# A nanobody on the helical face of an EthD domain

On this EthD domain-containing protein, the nanobody covers a mostly helical surface, together with a short loop and a little of one strand. Polar and charged side chains lie here beside hydrophobic and aromatic ones.

The target sequence: MLKLTFCMHRLPHLTREQFQNYWENKHPLSAPSNAVEVLGIRKYIQVFPLSEADNSSVKKVRNGSNEFDGVAEIWIDDLETFTTKWKTGEGKEAFESFLEDEKNFVDWERSICFLAEEKVVLGGQ

The starting nanobody (VHH): EVQLVESGGGLVKPGGSLRLSCAASGFTFSDYNLAWFRQAPGKEREFVSAILDDGDAYYVDSVKGRFTISRDNAKNSLYLQMNSLRAEDTAVYYCAAKRKYSDEGGFVDYWGQGTLVTVSS

In silico complex, binder last:
Amino acid sequence: MLKLTFCMHRLPHLTREQFQNYWENKHPLSAPSNAVEVLGIRKYIQVFPLSEADNSSVKKVRNGSNEFDGVAEIWIDDLETFTTKWKTGEGKEAFESFLEDEKNFVDWERSICFLAEEKVVLGGQ
Amino acid sequence: EVQLVESGGGLVKPGGSLRLSCAASGFTFSDYNLAWFRQAPGKEREFVSAILDDGDAYYVDSVKGRFTISRDNAKNSLYLQMNSLRAEDTAVYYCAAKRKYSDEGGFVDYWGQGTLVTVSS
């Protein structure tokens, strides 16, 4: 099981609220009806950072300077799922539908995306 | 039983207009984000327009300025006013609903059966 982590910055003309509302409520509607199946998505979580005020003490601990506006976490079975299903056929069409909609709210140049393995240290079963 | 039923489809000449309606039974629209999708022959079902529970509306670029989405929660109805129709708008049009703040199911909770729009001279 791999997790795709996509750490997003909003486009400069959007407020955080506008970005998060669009991402939560409109962006999922951009998928074709078979998207979950053809992409092999096992789990999808939208991570919404708390306000700057609520995060102030957490951020100051490590003298943090940058924040993302949202983090998408998507679980797939393996790297082959991405290199095949996401890059060919109906899966590619579904992925491209999401990519096209991202142009409306995501600053790709400032965003980070990577596949990773999870190693459970505490709380697993 | 939950149902979404589309109506208002038909044959229209290029430059013409149609108004699509979608009526819900078995649930109420008040807590839902609503959308229209369409499926042209040989293609996947694609996004056309959405209207959120707060009334904010979104459109795919190819229909901006020509289509207007609206909702009437009291009548449990969703509408799509389609003006300046083109041959490329020919498709089966589907009503869709997704409950706000729900993590159950896929990206859409309910689909309608579809209504055919044909734009032809």

Structures and outcomes here are computed rather than measured, with each effect judged by comparing how the modelled interfaces rate. Residues are numbered sequentially along each chain, not by an antibody scheme. Each design is made from, and compared with, the best one so far, called the parent.

At the start, the binder's N33 in CDR1 and L52 in CDR2 meet target N25, while its Y58 lies against target Y22 and K26. In CDR3, F107 sits among a group of mostly nonpolar target side chains. The framework joins in too, with F37, F47 and W111 touching target L29, K26 and S33, respectively.

## The fringe at target E24 and L29

With Y101→G in CDR3, predicted affinity increases. The tyrosine only grazes target E24, as does the glycine, but elsewhere the binder's R45 comes to rest against target S33. Shedding a large, little-used side chain may let the nanobody settle more comfortably. This design becomes the parent.

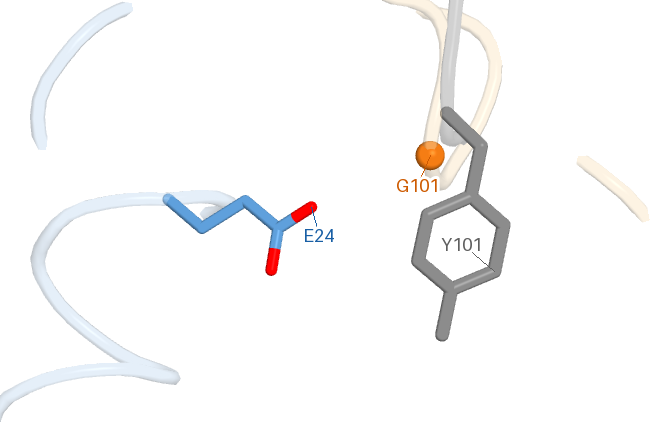
Y101→G beside target E24, with the old side chain in gray, the new residue in orange and the target in blue. Each close-up shows one of several predicted models, with close polar atoms joined by dashes; the text goes by what most predictions agree on, which may be fewer bonds.

L34→K in CDR1 leaves predicted affinity about the same. The leucine has only glancing contact with target L29, and the lysine finds no lasting partner, so this position seems to offer the target little. The binder's F107 also slips away from target A31, at no evident cost. The parent stays.

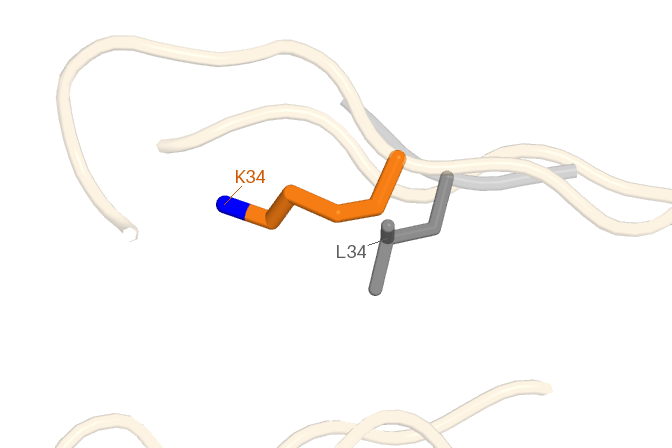
L34→K, with no target residue near enough to be drawn.

## The CDRs along the target's helices

Y58→Q + F107→L brings a large decrease in predicted affinity, and the nanobody can no longer be placed reliably. In the parent, Y58 leans on target Y22 and K26, and F107 nestles among target P28, A31, A35, V36, Y44 and F98. Both edits replace a broad aromatic ring with something smaller, so either or both could be responsible. Neither is kept.

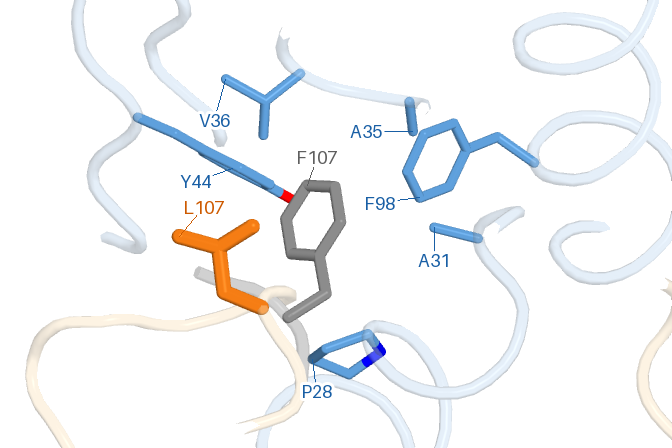
F107→L laid onto the parent's pose, among target P28, A31, A35, V36, Y44 and F98.

After A50→Y + F107→E, predicted affinity drops sharply, with no dependable binding arrangement. The binder's A50 only brushes target L29, and a tyrosine may crowd that space. Glutamate at 107 would bring a charge into largely nonpolar surroundings, which is usually costly. The two effects cannot be separated, and the pair is discarded.

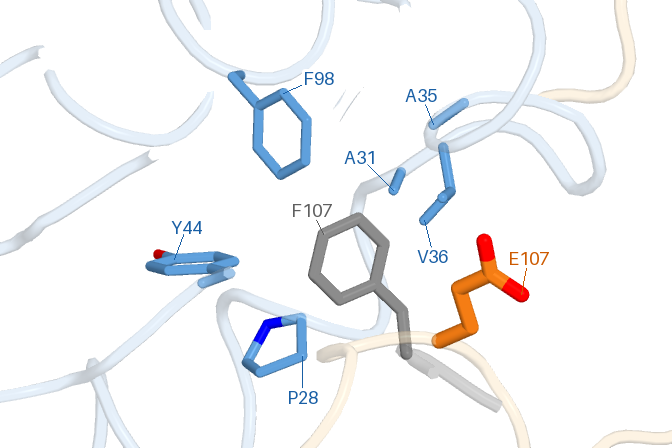
F107→E laid onto the parent's pose, with target P28, A31, A35, V36, Y44 and F98 around it.

L34→V + G101→L also greatly decreases predicted affinity and leaves the complex uncertain. The parent's L34 and G101 scarcely reach target L29 and E24, respectively, so direct contacts don't explain the loss. Altered loop shape is one possibility. The parent is unchanged.

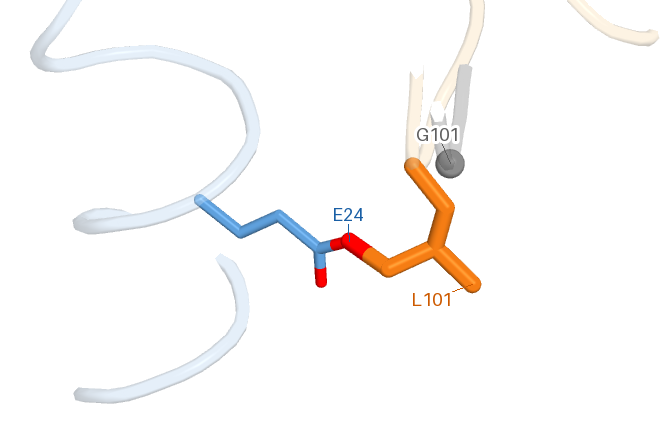
G101→L next to target E24.

## Around target N25, P28 and L29

For A50→N in CDR2, predicted affinity holds roughly level. Where alanine skims target L29, asparagine forms a hydrogen bond to the backbone of target N25, and the nanobody shifts. Its E44 now meets target P32 and its F107 reaches target L29. In exchange, its N33 loses both its hydrogen bond and its packing with target N25, and its R45 leaves target S33. Gains and losses appear to cancel, and alanine stays.

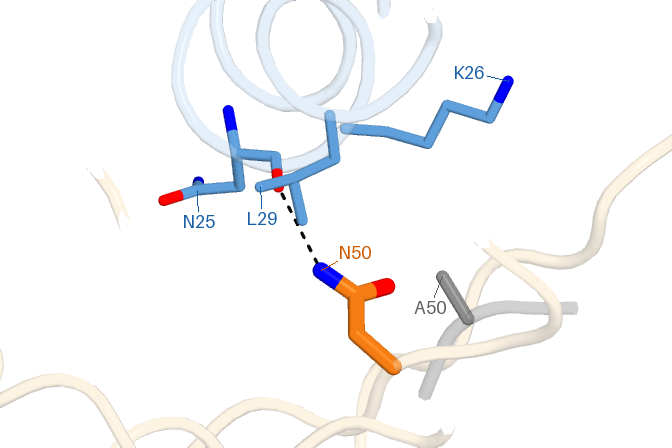
A50→N with target N25, K26 and L29.

D54→S + K98→R increases predicted affinity. In CDR2, D54 has marginal contact with target N21, and the serine has no consistent partner. In CDR3, K98 hardly reaches target L29, whereas arginine lies against both P28 and L29. Its longer reach and flat guanidinium group plausibly help, though removing the aspartate's charge could also contribute. Both edits pass into the new parent.

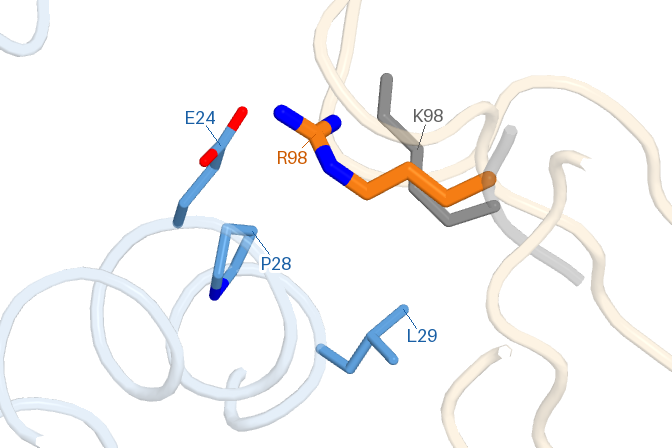
K98→R with target E24, P28 and L29.

With R98→L, predicted affinity falls steeply, and no clear docking position emerges. Leucine might look a natural partner for the nonpolar target P28 and L29, which the arginine covers. But it is shorter than arginine or lysine, branched and uncharged, suggesting that this position needs reach, positive charge or both. Arginine is retained.

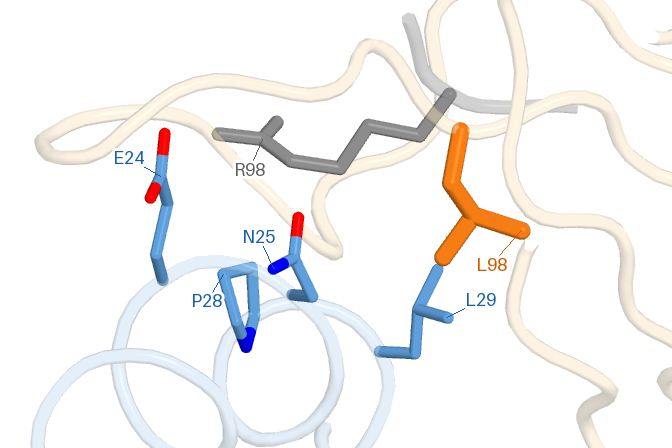
R98→L laid onto the parent's pose, near target E24, N25, P28 and L29.

N33→T + A35→F, both in CDR1, produces a large decrease in predicted affinity, leaving the nanobody's placement in doubt. In the parent, N33 rests on target N25 and hydrogen-bonds to it, while the binder's A35 fits against target L29. Threonine may be too short to keep the bond, and phenylalanine may be too large for the space, but this design cannot tell those apart. Both edits are dropped.

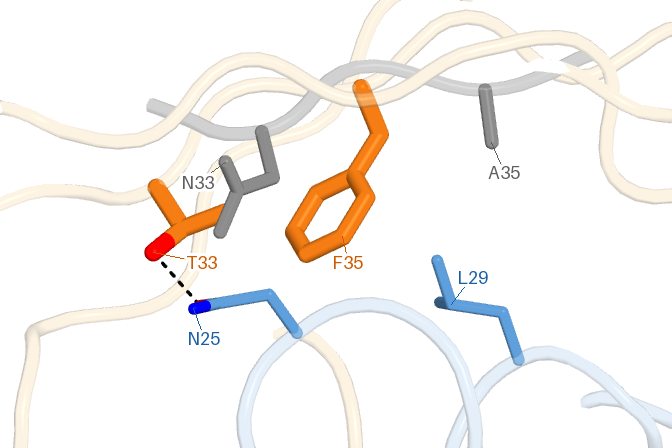
N33→T + A35→F with target N25 and L29.

## CDR2 and the target helix from N21 to L29

Under Y58→W + F107→L, predicted affinity decreases greatly, and the model finds no convincing complex. The parent's Y58 contacts target Y22 and K26, and its F107 contacts target P28, V36, Y44 and F98. Tryptophan keeps an aromatic face but adds bulk, while leucine stays hydrophobic but fills less space. Keeping the broad chemical class at both positions is evidently not enough, and the parent stands.

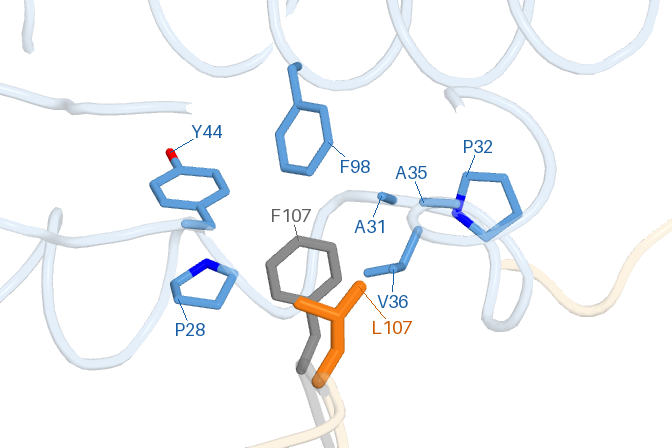
F107→L among target P28, A31, P32, A35, V36, Y44 and F98.

Y58→R on its own sharply lowers predicted affinity, with no reliable fit to the target. Here the loss can be assigned to position 58. The edit removes the ring that lies against target Y22 and K26, and it may also place a positive charge unfavorably near that lysine. It is not kept.

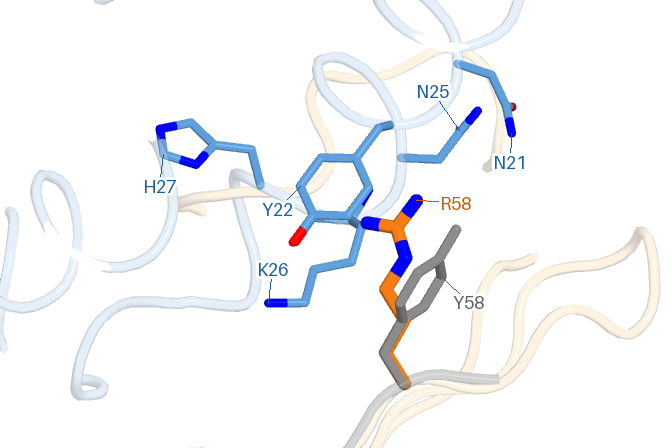
Y58→R laid onto the parent's pose, beside target N21, Y22, N25, K26 and H27.

A50→V decreases predicted affinity. Valine presses against target K26 and L29, where alanine makes only faint contact with L29, but the binder's R98 loses its own contact with that leucine. A branched side chain here may gain packing at a neighbor's expense. The parent keeps alanine.

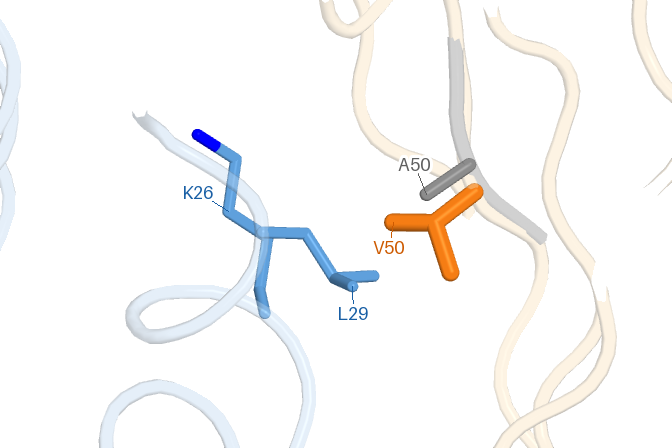
A50→V with target K26 and L29.

With Y58→L, the decrease in predicted affinity is large, and the bound position is unresolved. Leucine adds no charge beside target Y22 and K26, so repulsion cannot account for both this result and the arginine one. More likely, the flat tyrosine ring, perhaps helped by its hydroxyl, fits those residues in a way neither replacement can. Tyrosine stays.

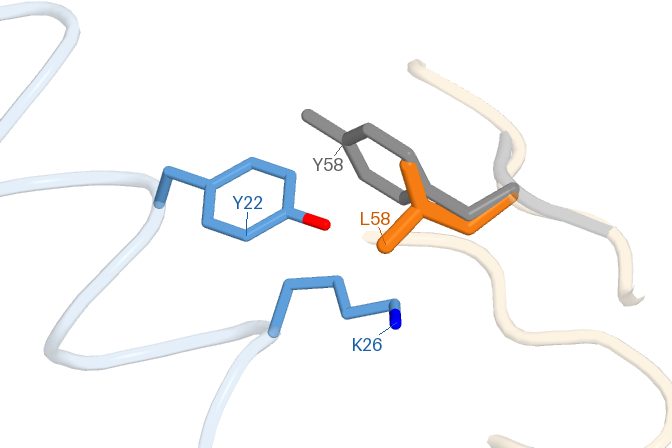
Y58→L laid onto the parent's pose, next to target Y22 and K26.

With D53→Y, predicted affinity rises. The aspartate has no persistent contact with the target, whereas tyrosine hydrogen-bonds to target N21 and lies against N25. The backbone of the binder's G101 also gains a hydrogen bond to target N25. A long aromatic side chain with a polar tip seems well matched to these two asparagines, and this design becomes the parent.

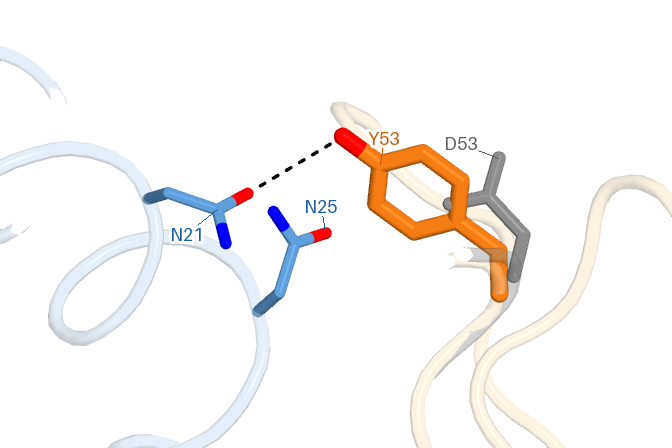
D53→Y with target N21 and N25.

A50→P causes a steep decrease in predicted affinity, with no trustworthy placement on the target. Alanine's light touch on target L29 is too small to explain this. Proline restricts the backbone and removes an amide hydrogen, so it may distort the base of CDR2. The edit is left out.

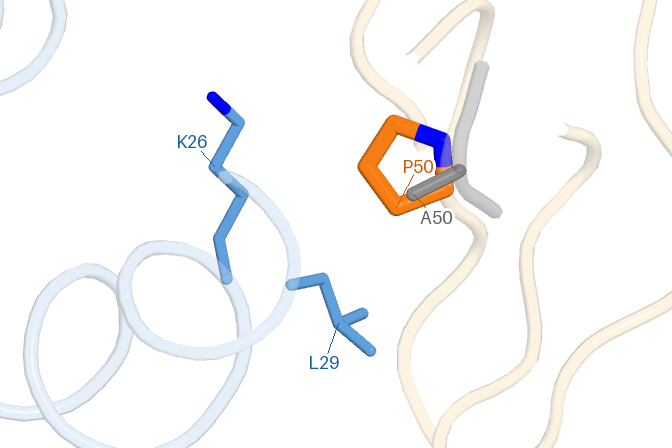
A50→P with target K26 and L29.

## The whole interface

The best design carries D53→Y + D54→S + K98→R + Y101→G. Its predicted affinity is far higher than that of the start, and its interface is modelled with confidence.

Its sequence: EVQLVESGGGLVKPGGSLRLSCAASGFTFSDYNLAWFRQAPGKEREFVSAILYSGDAYYVDSVKGRFTISRDNAKNSLYLQMNSLRAEDTAVYYCAARRKGSDEGGFVDYWGQGTLVTVSS

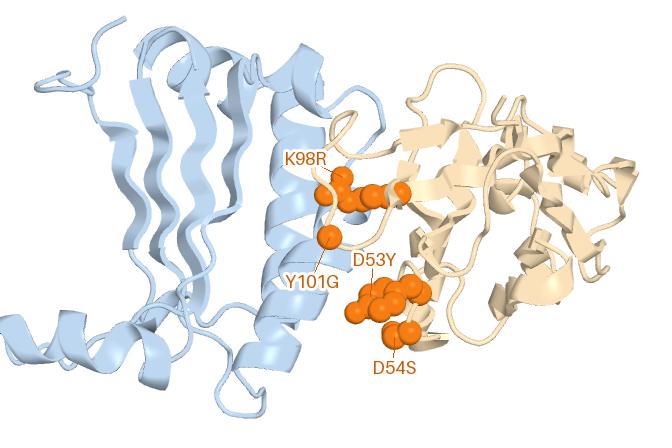
The final complex, with the target in pale blue, the binder in pale orange and the side chains that differ from the start as orange spheres.

The predictions favor a binder that covers the target from N21 to L29 with rings and well-placed polar groups. The clearest preferences are tyrosine at binder position 58, against target Y22 and K26, and tyrosine at 53, reaching target N21 and N25. Binder position 98 suits a long, positive side chain, with arginine covering target P28 and L29. Glycine is preferred to tyrosine at 101, and nothing tried at 50 improves on alanine.

The binder's F107 occupies the patch formed by target P28, V36, Y44 and F98. Its N33 hydrogen-bonds to target N25, and its A35 sits against target L29. All three look worth keeping, although they are only ever changed alongside another edit.

The framework completes the modelled surface, though no edit tests it. Binder F37 and F47 flank target L29, E44 hydrogen-bonds to target N34, and R45 and W111 meet target S33. Binder E44 and D61 also lie near like charges, target E90 and E100, with unknown effect.

The predictions disfavor arginine or leucine at binder position 58, leucine at 98, and valine or proline at 50. They favor new contacts that leave the neighboring ones intact.